Designing an antibody Fv against KhpA

The surface considered here on the bacterial RNA-binding protein KhpA spans helices, the glycine-rich loop between them, and neighbouring strands that lead to the C-terminus. Structures and binding outcomes alike are computed, with no experimental measurements behind them.

Target sequence: MRDLIEAIVKALVDRPEEVQIKEVIGDHAHVLELRVAKEDLGKVIGKGGAHASAIRTIMAAASGKEKKRYILEIIEF

Starting design: VH: QVQLVQSGAEVKKPGASVKVSCKASGYDFTFIKTHWVRQAPGQGLEWMGYIFPFNGYTKYNEKFKGKATMTSDTSASTAYMELSSLRSDDTAVYYCARRSDTLSLPFAYWGQGTTVTVSS VL: DIVMTQSPSTLSASVGDRVTITCKASQSVQFLLAWYQQKPGKAPKLLISDADDLQSGVPSRFSGSGSGTEFTLTISSLQPDDFATYFCQQDFSGTRTFGQGTKLEIK

This is the structural model for those sequences.
């Protein structure tokens, strides 16, 4: 999951070298903590949250295969 | 249905402390940040910070570091904010709030507000 | 911190008027700007996200525009329910900041 989301986010942003994802494992879920360049926040979210919604849809589909709940969270600067 | 219900109004003397609660329902409280926003009488809104209940991580607006302490109780689906060493300029309405989406940034859901009055 | 400056601070208008409120950021916030309505004794209500995305249940007479450093909220035909205080908020920086507010009053 981490590598999948990292690849998607890197494809959306202007500074892919600044993309970082930390996976934190909990009892019922894995939390992916995403950092991007400040200037790239809008590219990850998309107008009306369109990119964020698409990423969540992909995560939900892929997480069913892994039988794990995944939560994507942006770490704000 | 998402709902944030805050504790009632408080009247305090200078030097005291106060702990405001925000009980969440209708969503998975553990995985959603709870933000706190202040509004002094006749003034605008000031973001104070947030807590992420999943791991207890907090981020504070620098203005409120040392004044505010944010905690949570995941078993009660409740966020708390404690204000210490109260002064008269801490008199305000304090709101808890959350976003519509973890990647969508605006505050779509608000508590009703808790009035804290600090007077001698 | 990114300073958000609203203009005007107070606006007097009549029912049926078209009103425009401006919000300026001290640096670019891209499209990451929200507008809120607040009535006395109530929590703020989110009207517009992402500069121009109207929230569900908000009347179509409200619209937003802008990007970067300058944004506008427009009410095309003012109704009695619209007399309130309006705030913009940037969500670009880690320390979120609000405009000082615009009070919309009946003339």

Binder residues are marked VH or VL, and numbering is sequential along each chain. Each candidate is made from, and compared with, the current lead. Initially that is the starting design, which cannot be placed reliably on the target, so its contacts are unknown.

The first candidate carries VH Thr102→Arg in CDR-H3. It ranks about the same, and the start is kept. The added positive charge leaves the binding mode unresolved.

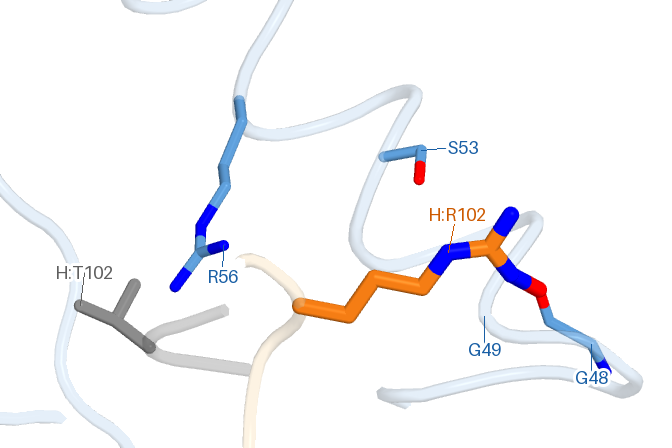
VH Thr102→Arg near target Gly48, Ser53 and Arg56, with the old binder overlaid on the new pose (old side chain gray, new orange, target residues blue). Here and below, any dashes link polar atoms that lie close in one sampled model; the description keeps to bonds found in a majority of the models.

Next door, VH Leu103→Val shortens a hydrophobic side chain. Predicted affinity is essentially unchanged and placement stays uncertain, so leucine is retained.

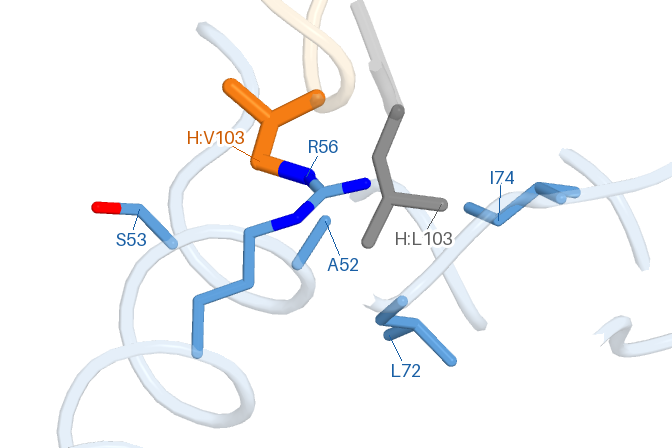
VH Leu103→Val with target Ala52, Arg56, Leu72 and Ile74.

In CDR-H2, VH Phe52→Ile trades an aromatic ring for a branched chain. This candidate ranks worse. The ring may offer useful packing, but there is no reliable pose to confirm that.

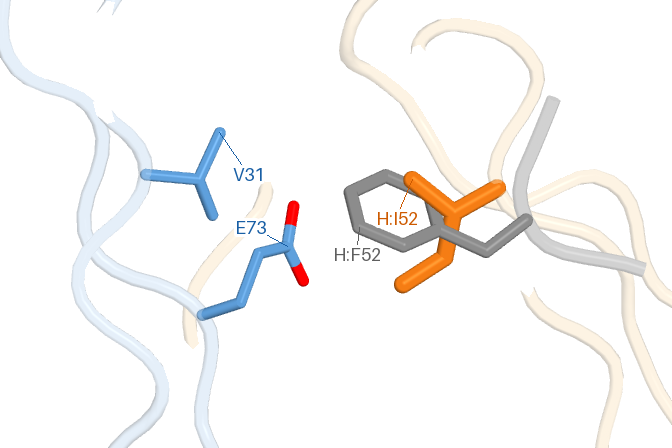
VH Phe52→Ile with target Val31 and Glu73.

VH Asp28→Tyr/Leu105→Asn removes a charge from CDR-H1 and makes CDR-H3 more polar. The pair underperforms in silico. Contacts remain undefined, and either mutation could be responsible.

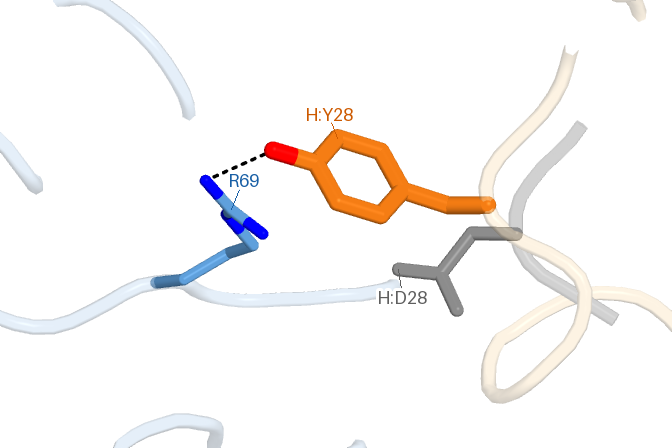
VH Asp28→Tyr with target Arg69.

VH Phe31→Pro puts a rigid residue into CDR-H1. It ranks level with the current lead and is not adopted. The proline rests against target Ile71, without an evident advantage.

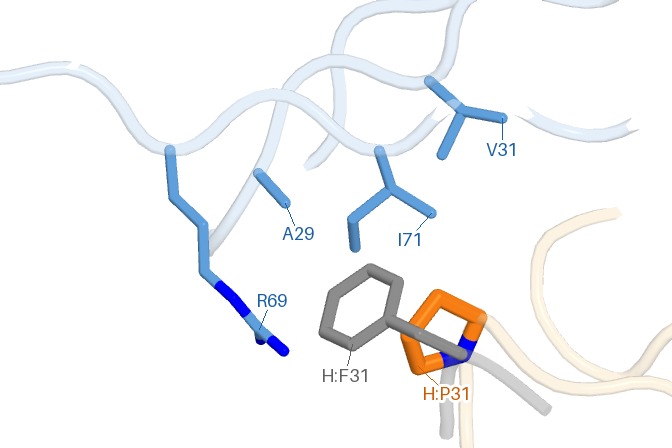
VH Phe31→Pro with target Ala29, Val31, Arg69 and Ile71.

VH Phe31→Met gives the same position a flexible hydrophobic chain. The ranking hardly moves, no clear pose emerges, and phenylalanine stays.

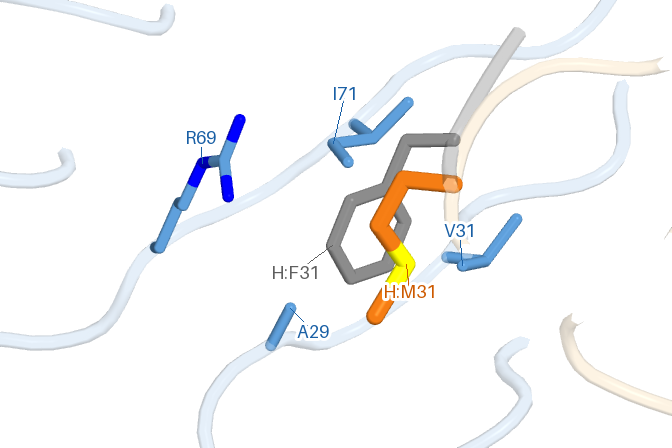
VH Phe31→Met with target Ala29, Val31, Arg69 and Ile71.

VH Phe52→Tyr/Asp101→Glu/Thr102→Tyr introduces tyrosines and lengthens an acid. Predicted binding is comparable to that of the start, which remains the current lead. The interface is still undefined.

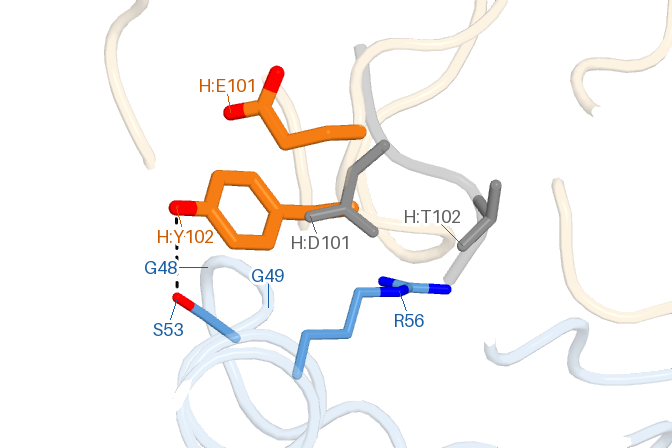
VH Thr102→Tyr/Asp101→Glu near target Gly48, Ser53 and Arg56, with the old binder overlaid on the new pose.

VH Lys33→Arg/Thr102→Glu swaps one base for another in CDR-H1 and adds an acid to CDR-H3. Predicted affinity is far higher, and this becomes the current lead. In a now defined pose, VH Arg33 forms salt bridges with target Glu33 and Glu73 and lies against Ile75. VH Glu102 hydrogen-bonds through its backbone to target Arg56 and touches Leu72. Arginine's broad charged group plausibly suits the acidic strands, but neither mutation can be credited alone.

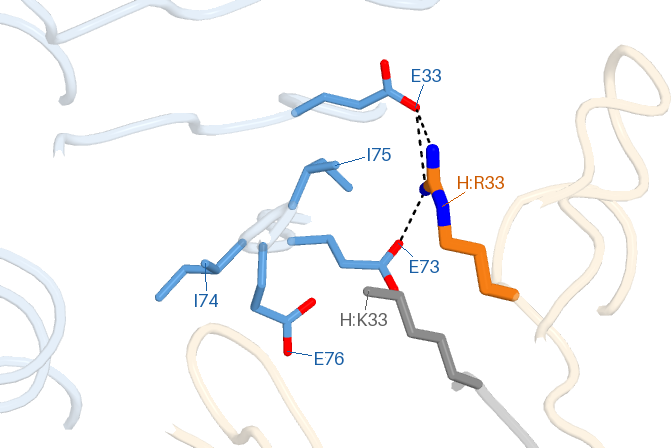
VH Lys33→Arg with target Glu33, Glu73, Ile75 and Glu76.

VH Glu102→Arg/Ser104→Glu replaces the residue touching target Arg56 and Leu72, along with a serine that has no stable contact. The candidate is predicted to bind worse and is dropped. The pose shifts: VH Arg102 hydrogen-bonds to the target Gly48 backbone, while VH Glu104 pairs with target Arg56 and contacts Ile45, Ala52 and Ile74. VH Arg33 gains a salt bridge to target Glu76, but CDR-H1 loses its contacts with target Gly26 and His28, which may contribute to the decline.

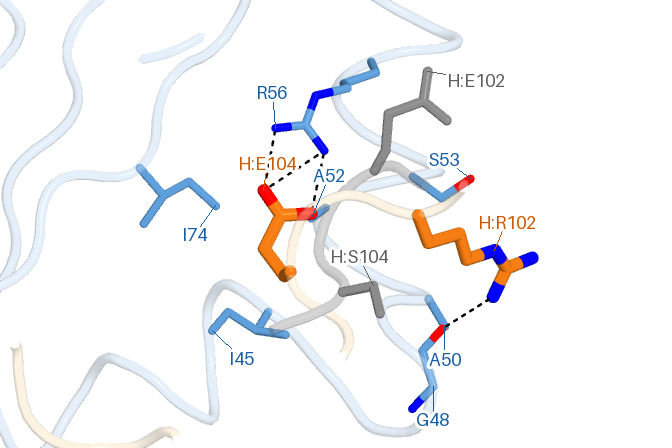
VH Glu102→Arg/Ser104→Glu near target Ile45, Gly48, Arg56 and Ile74, with the old binder overlaid on the new pose.

VH Leu103→Asp alters a side chain nestled among target Val44, Ala52, Ile55, Leu72 and Ile74. It ranks far worse, and the defined pose disappears. Burying a carboxylate in this hydrophobic pocket is probably costly, since it sheds water without gaining a partner.

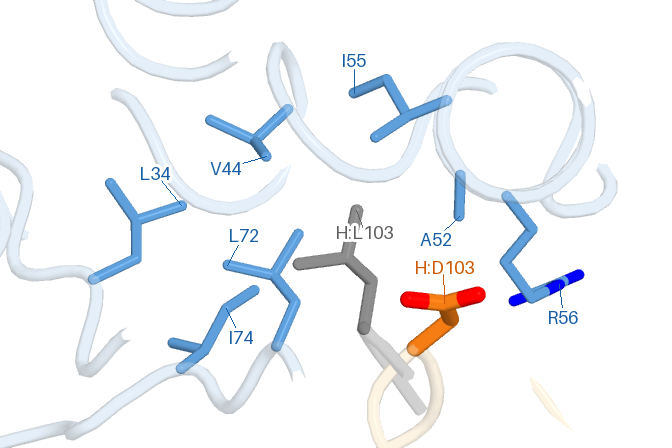
VH Leu103→Asp laid onto the earlier pose, with target Val44, Ala52, Ile55, Leu72 and Ile74.

VH Glu102→Arg/VH Ser104→Glu/VL Asp91→Ser revisits the CDR-H3 pair and also replaces a CDR-L3 acid that only grazes target Leu41. This combination outperforms the current lead in silico, and all three mutations are carried forward. The pose shifts again, with VH Arg102 bonding to the target Gly48 backbone and VH Glu104 meeting target Arg56, Ile45 and Ile74, though close to the like-charged Glu73. VH Arg33 gains target Glu76 and the Ile74 backbone.

Because the pair alone ranks worse, VL Ser91 makes the difference in this background. It too only grazes target Leu41, so its contacts do not explain why. Removing a poorly accommodated charge is one possibility.

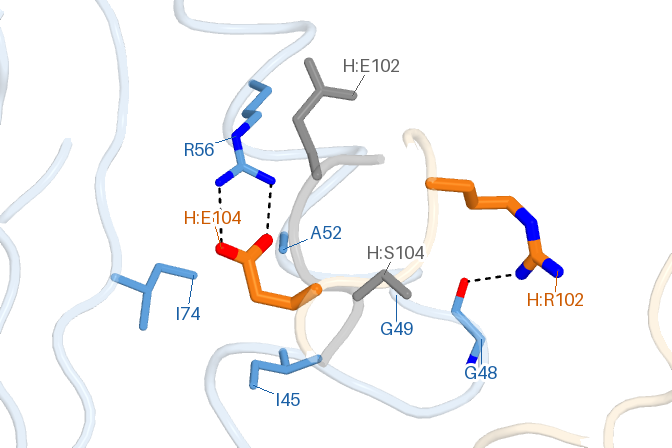
VH Glu102→Arg/Ser104→Glu near target Ile45, Gly48, Gly49 and Arg56, with the old binder overlaid on the new pose.

VH Glu104→Asp/VL Gln30→Ser/VL Asp53→Asn shortens the acid at target Arg56, removes a glutamine bonded to the target Glu39 and Gly42 backbones, and neutralizes a residue brushing target Gly48. Predicted affinity is much lower. VH Asp104 keeps the salt bridge but loses the isoleucine packing, VL Ser30 makes no lasting contact, and VH Arg33 lets go of target Ile74 and Glu76. Reach seems to matter as well as charge, although the effects cannot be separated.

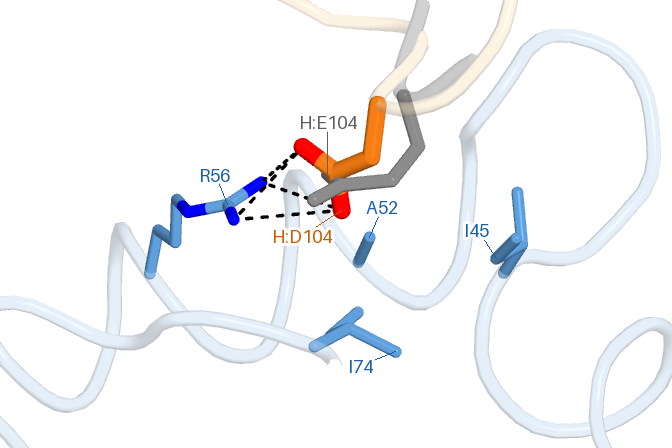
VH Glu104→Asp with target Ile45, Ala52, Arg56 and Ile74.

VH Arg33→Lys/VL Ser91→Leu changes the base engaging target Glu73, Glu76 and the Ile74 backbone, plus the serine near target Leu41. The result is roughly a tie, so the current lead stands. Lysine preserves the salt bridges without the backbone bond, and leucine scarcely meets the target. Positive charge may be the main requirement at VH position 33 in this pose.

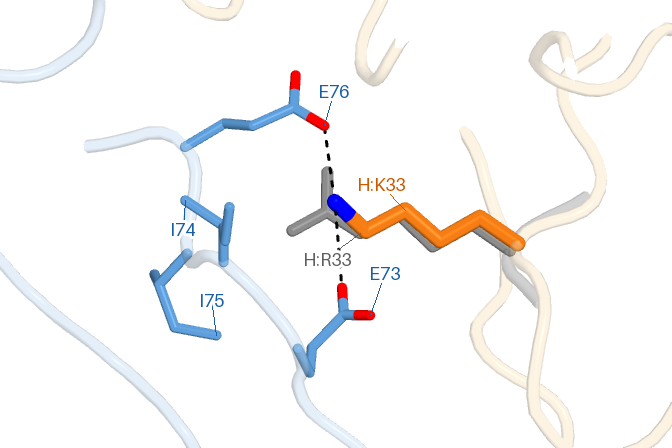
VH Arg33→Lys with target Glu73, Ile74, Ile75 and Glu76.

VH Phe54→Ile/VH Glu104→Phe/VL Leu32→Tyr alters a ring lying on target Val24, Gly26 and Val31, the acid paired with target Arg56, and a leucine against target Leu41. The candidate underperforms heavily in silico and can no longer be placed reliably. A lost salt bridge or crowding by the new rings could be the cause.

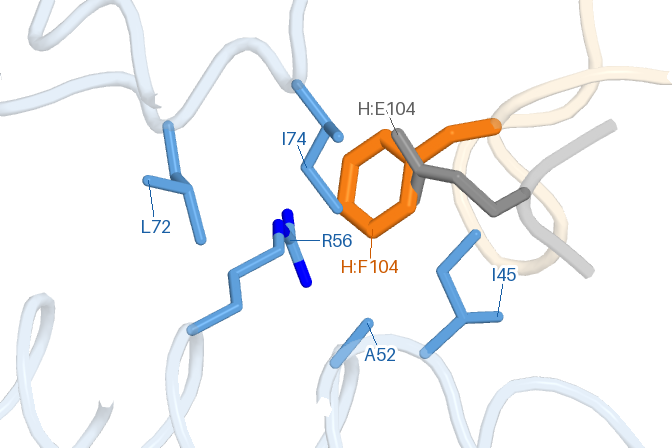
VH Glu104→Phe with target Ile45, Arg56, Leu72 and Ile74.

VL Leu33→Phe enlarges a CDR-L1 residue with no persistent target contact. It ranks better and becomes the current lead. The phenylalanine also stays off the target, but VL Leu32 now touches target Gly42, while VL Gln30 loses its bond there. The benefit is presumably indirect, perhaps through the way the loop is supported.

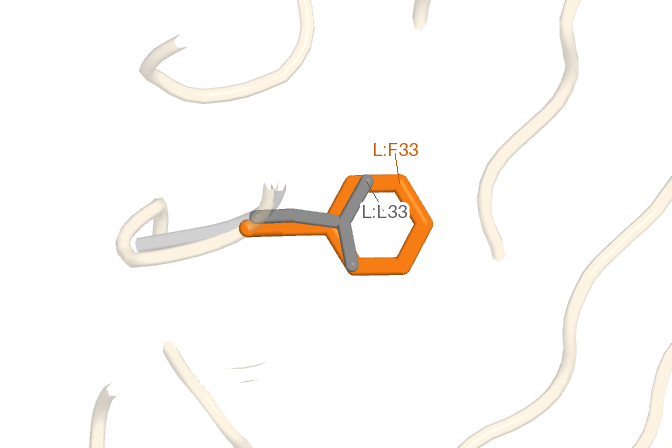
VL Leu33→Phe, with no target residue near enough to draw.

VH Arg102→Tyr/VL Phe33→Leu/VL Ser91→Leu replaces the arginine bonded to target Gly48, undoes the preceding mutation, and enlarges the serine near target Leu41. It is predicted to bind worse. The tyrosine merely skims target Gly48 and Gly49, and neither leucine adds a contact. The missing hydrogen bond may matter, but the reversal alone could account for the decline.

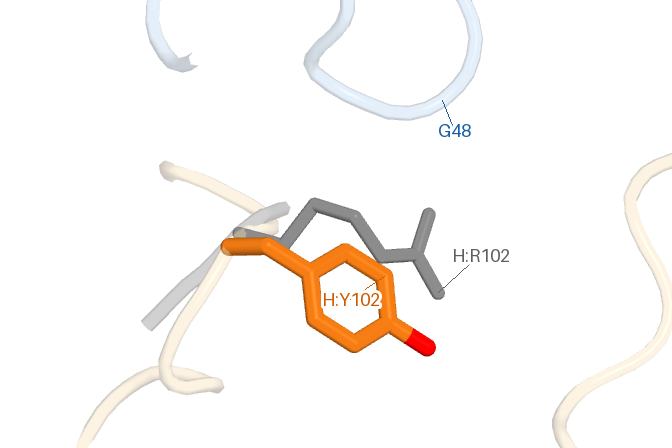
VH Arg102→Tyr with target Gly48.

VH Arg33→Val/Phe52→Tyr/Phe54→Tyr removes the base paired with target Glu73 and Glu76 and adds hydroxyls to rings covering target Val24, Gly26, Val31 and Glu73. Predicted affinity is far lower. In a shifted pose, the valine has no stable partner, VH Tyr52 hydrogen-bonds to target Glu33, and VH Tyr54 keeps only target Val24. Despite new contacts toward the target's C-terminus, CDR-H1 loses target Ala29 and Arg69. Removal of the charge is a likely contributor, though it is not tested alone.

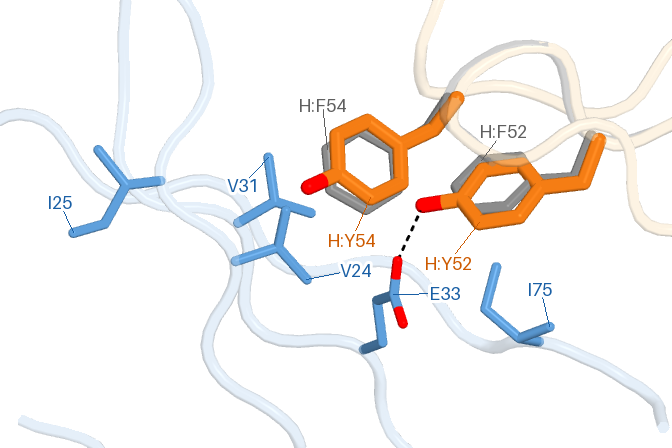
VH Phe52→Tyr/Phe54→Tyr near target Val24, Val31, Glu33 and Ile75, with the old binder overlaid on the new pose.

The best design overall combines VH Lys33→Arg/Thr102→Arg/Ser104→Glu with VL Leu33→Phe/Asp91→Ser. It ranks far better than the start and has a confidently predicted interface.

Final design: VH: QVQLVQSGAEVKKPGASVKVSCKASGYDFTFIRTHWVRQAPGQGLEWMGYIFPFNGYTKYNEKFKGKATMTSDTSASTAYMELSSLRSDDTAVYYCARRSDRLELPFAYWGQGTTVTVSS VL: DIVMTQSPSTLSASVGDRVTITCKASQSVQFLFAWYQQKPGKAPKLLISDADDLQSGVPSRFSGSGSGTEFTLTISSLQPDDFATYFCQQSFSGTRTFGQGTKLEIK

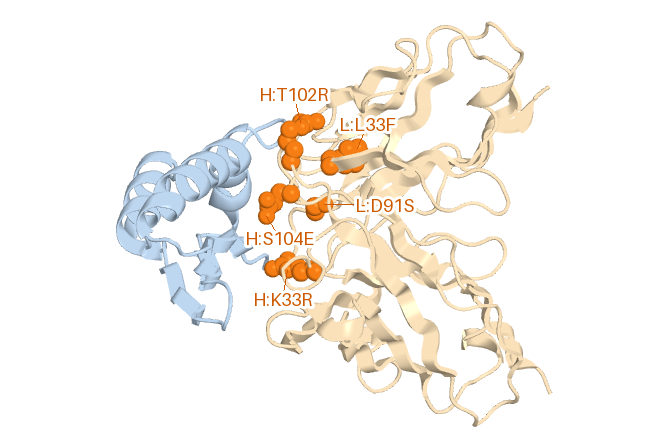
The final complex, with the target pale blue, the binder pale orange, and side chains that differ from the start as orange spheres.

Against KhpA, the predictions favor matched charges surrounded by hydrophobic packing. VH position 33 suits a base, arginine or apparently lysine, facing target Glu73 and Glu76. VH position 104 suits glutamate, which pairs with target Arg56 while lying across Ile45 and Ile74. VH Arg102 and VL Gln30 provide long polar side chains that reach the target backbone. Further modelled salt bridges, not tested individually, join VH Asp28, VL Asp52 and VL Arg96 to target Arg69, Lys47 and Glu76, respectively.

For packing, the favored design lays VH Phe31, Phe52 and Phe54 over the strands around target Val31, and VL Leu32 against target Leu41. Phenylalanine at VL position 33 and a neutral residue at VL position 91 appear to help indirectly. The predictions argue against aspartate at VH position 103 and isoleucine at VH position 52, both tested in earlier leads. With less certainty, because those mutations come in groups, they also discourage removing the positive charge at VH position 33 or making VH Glu104 shorter or aromatic.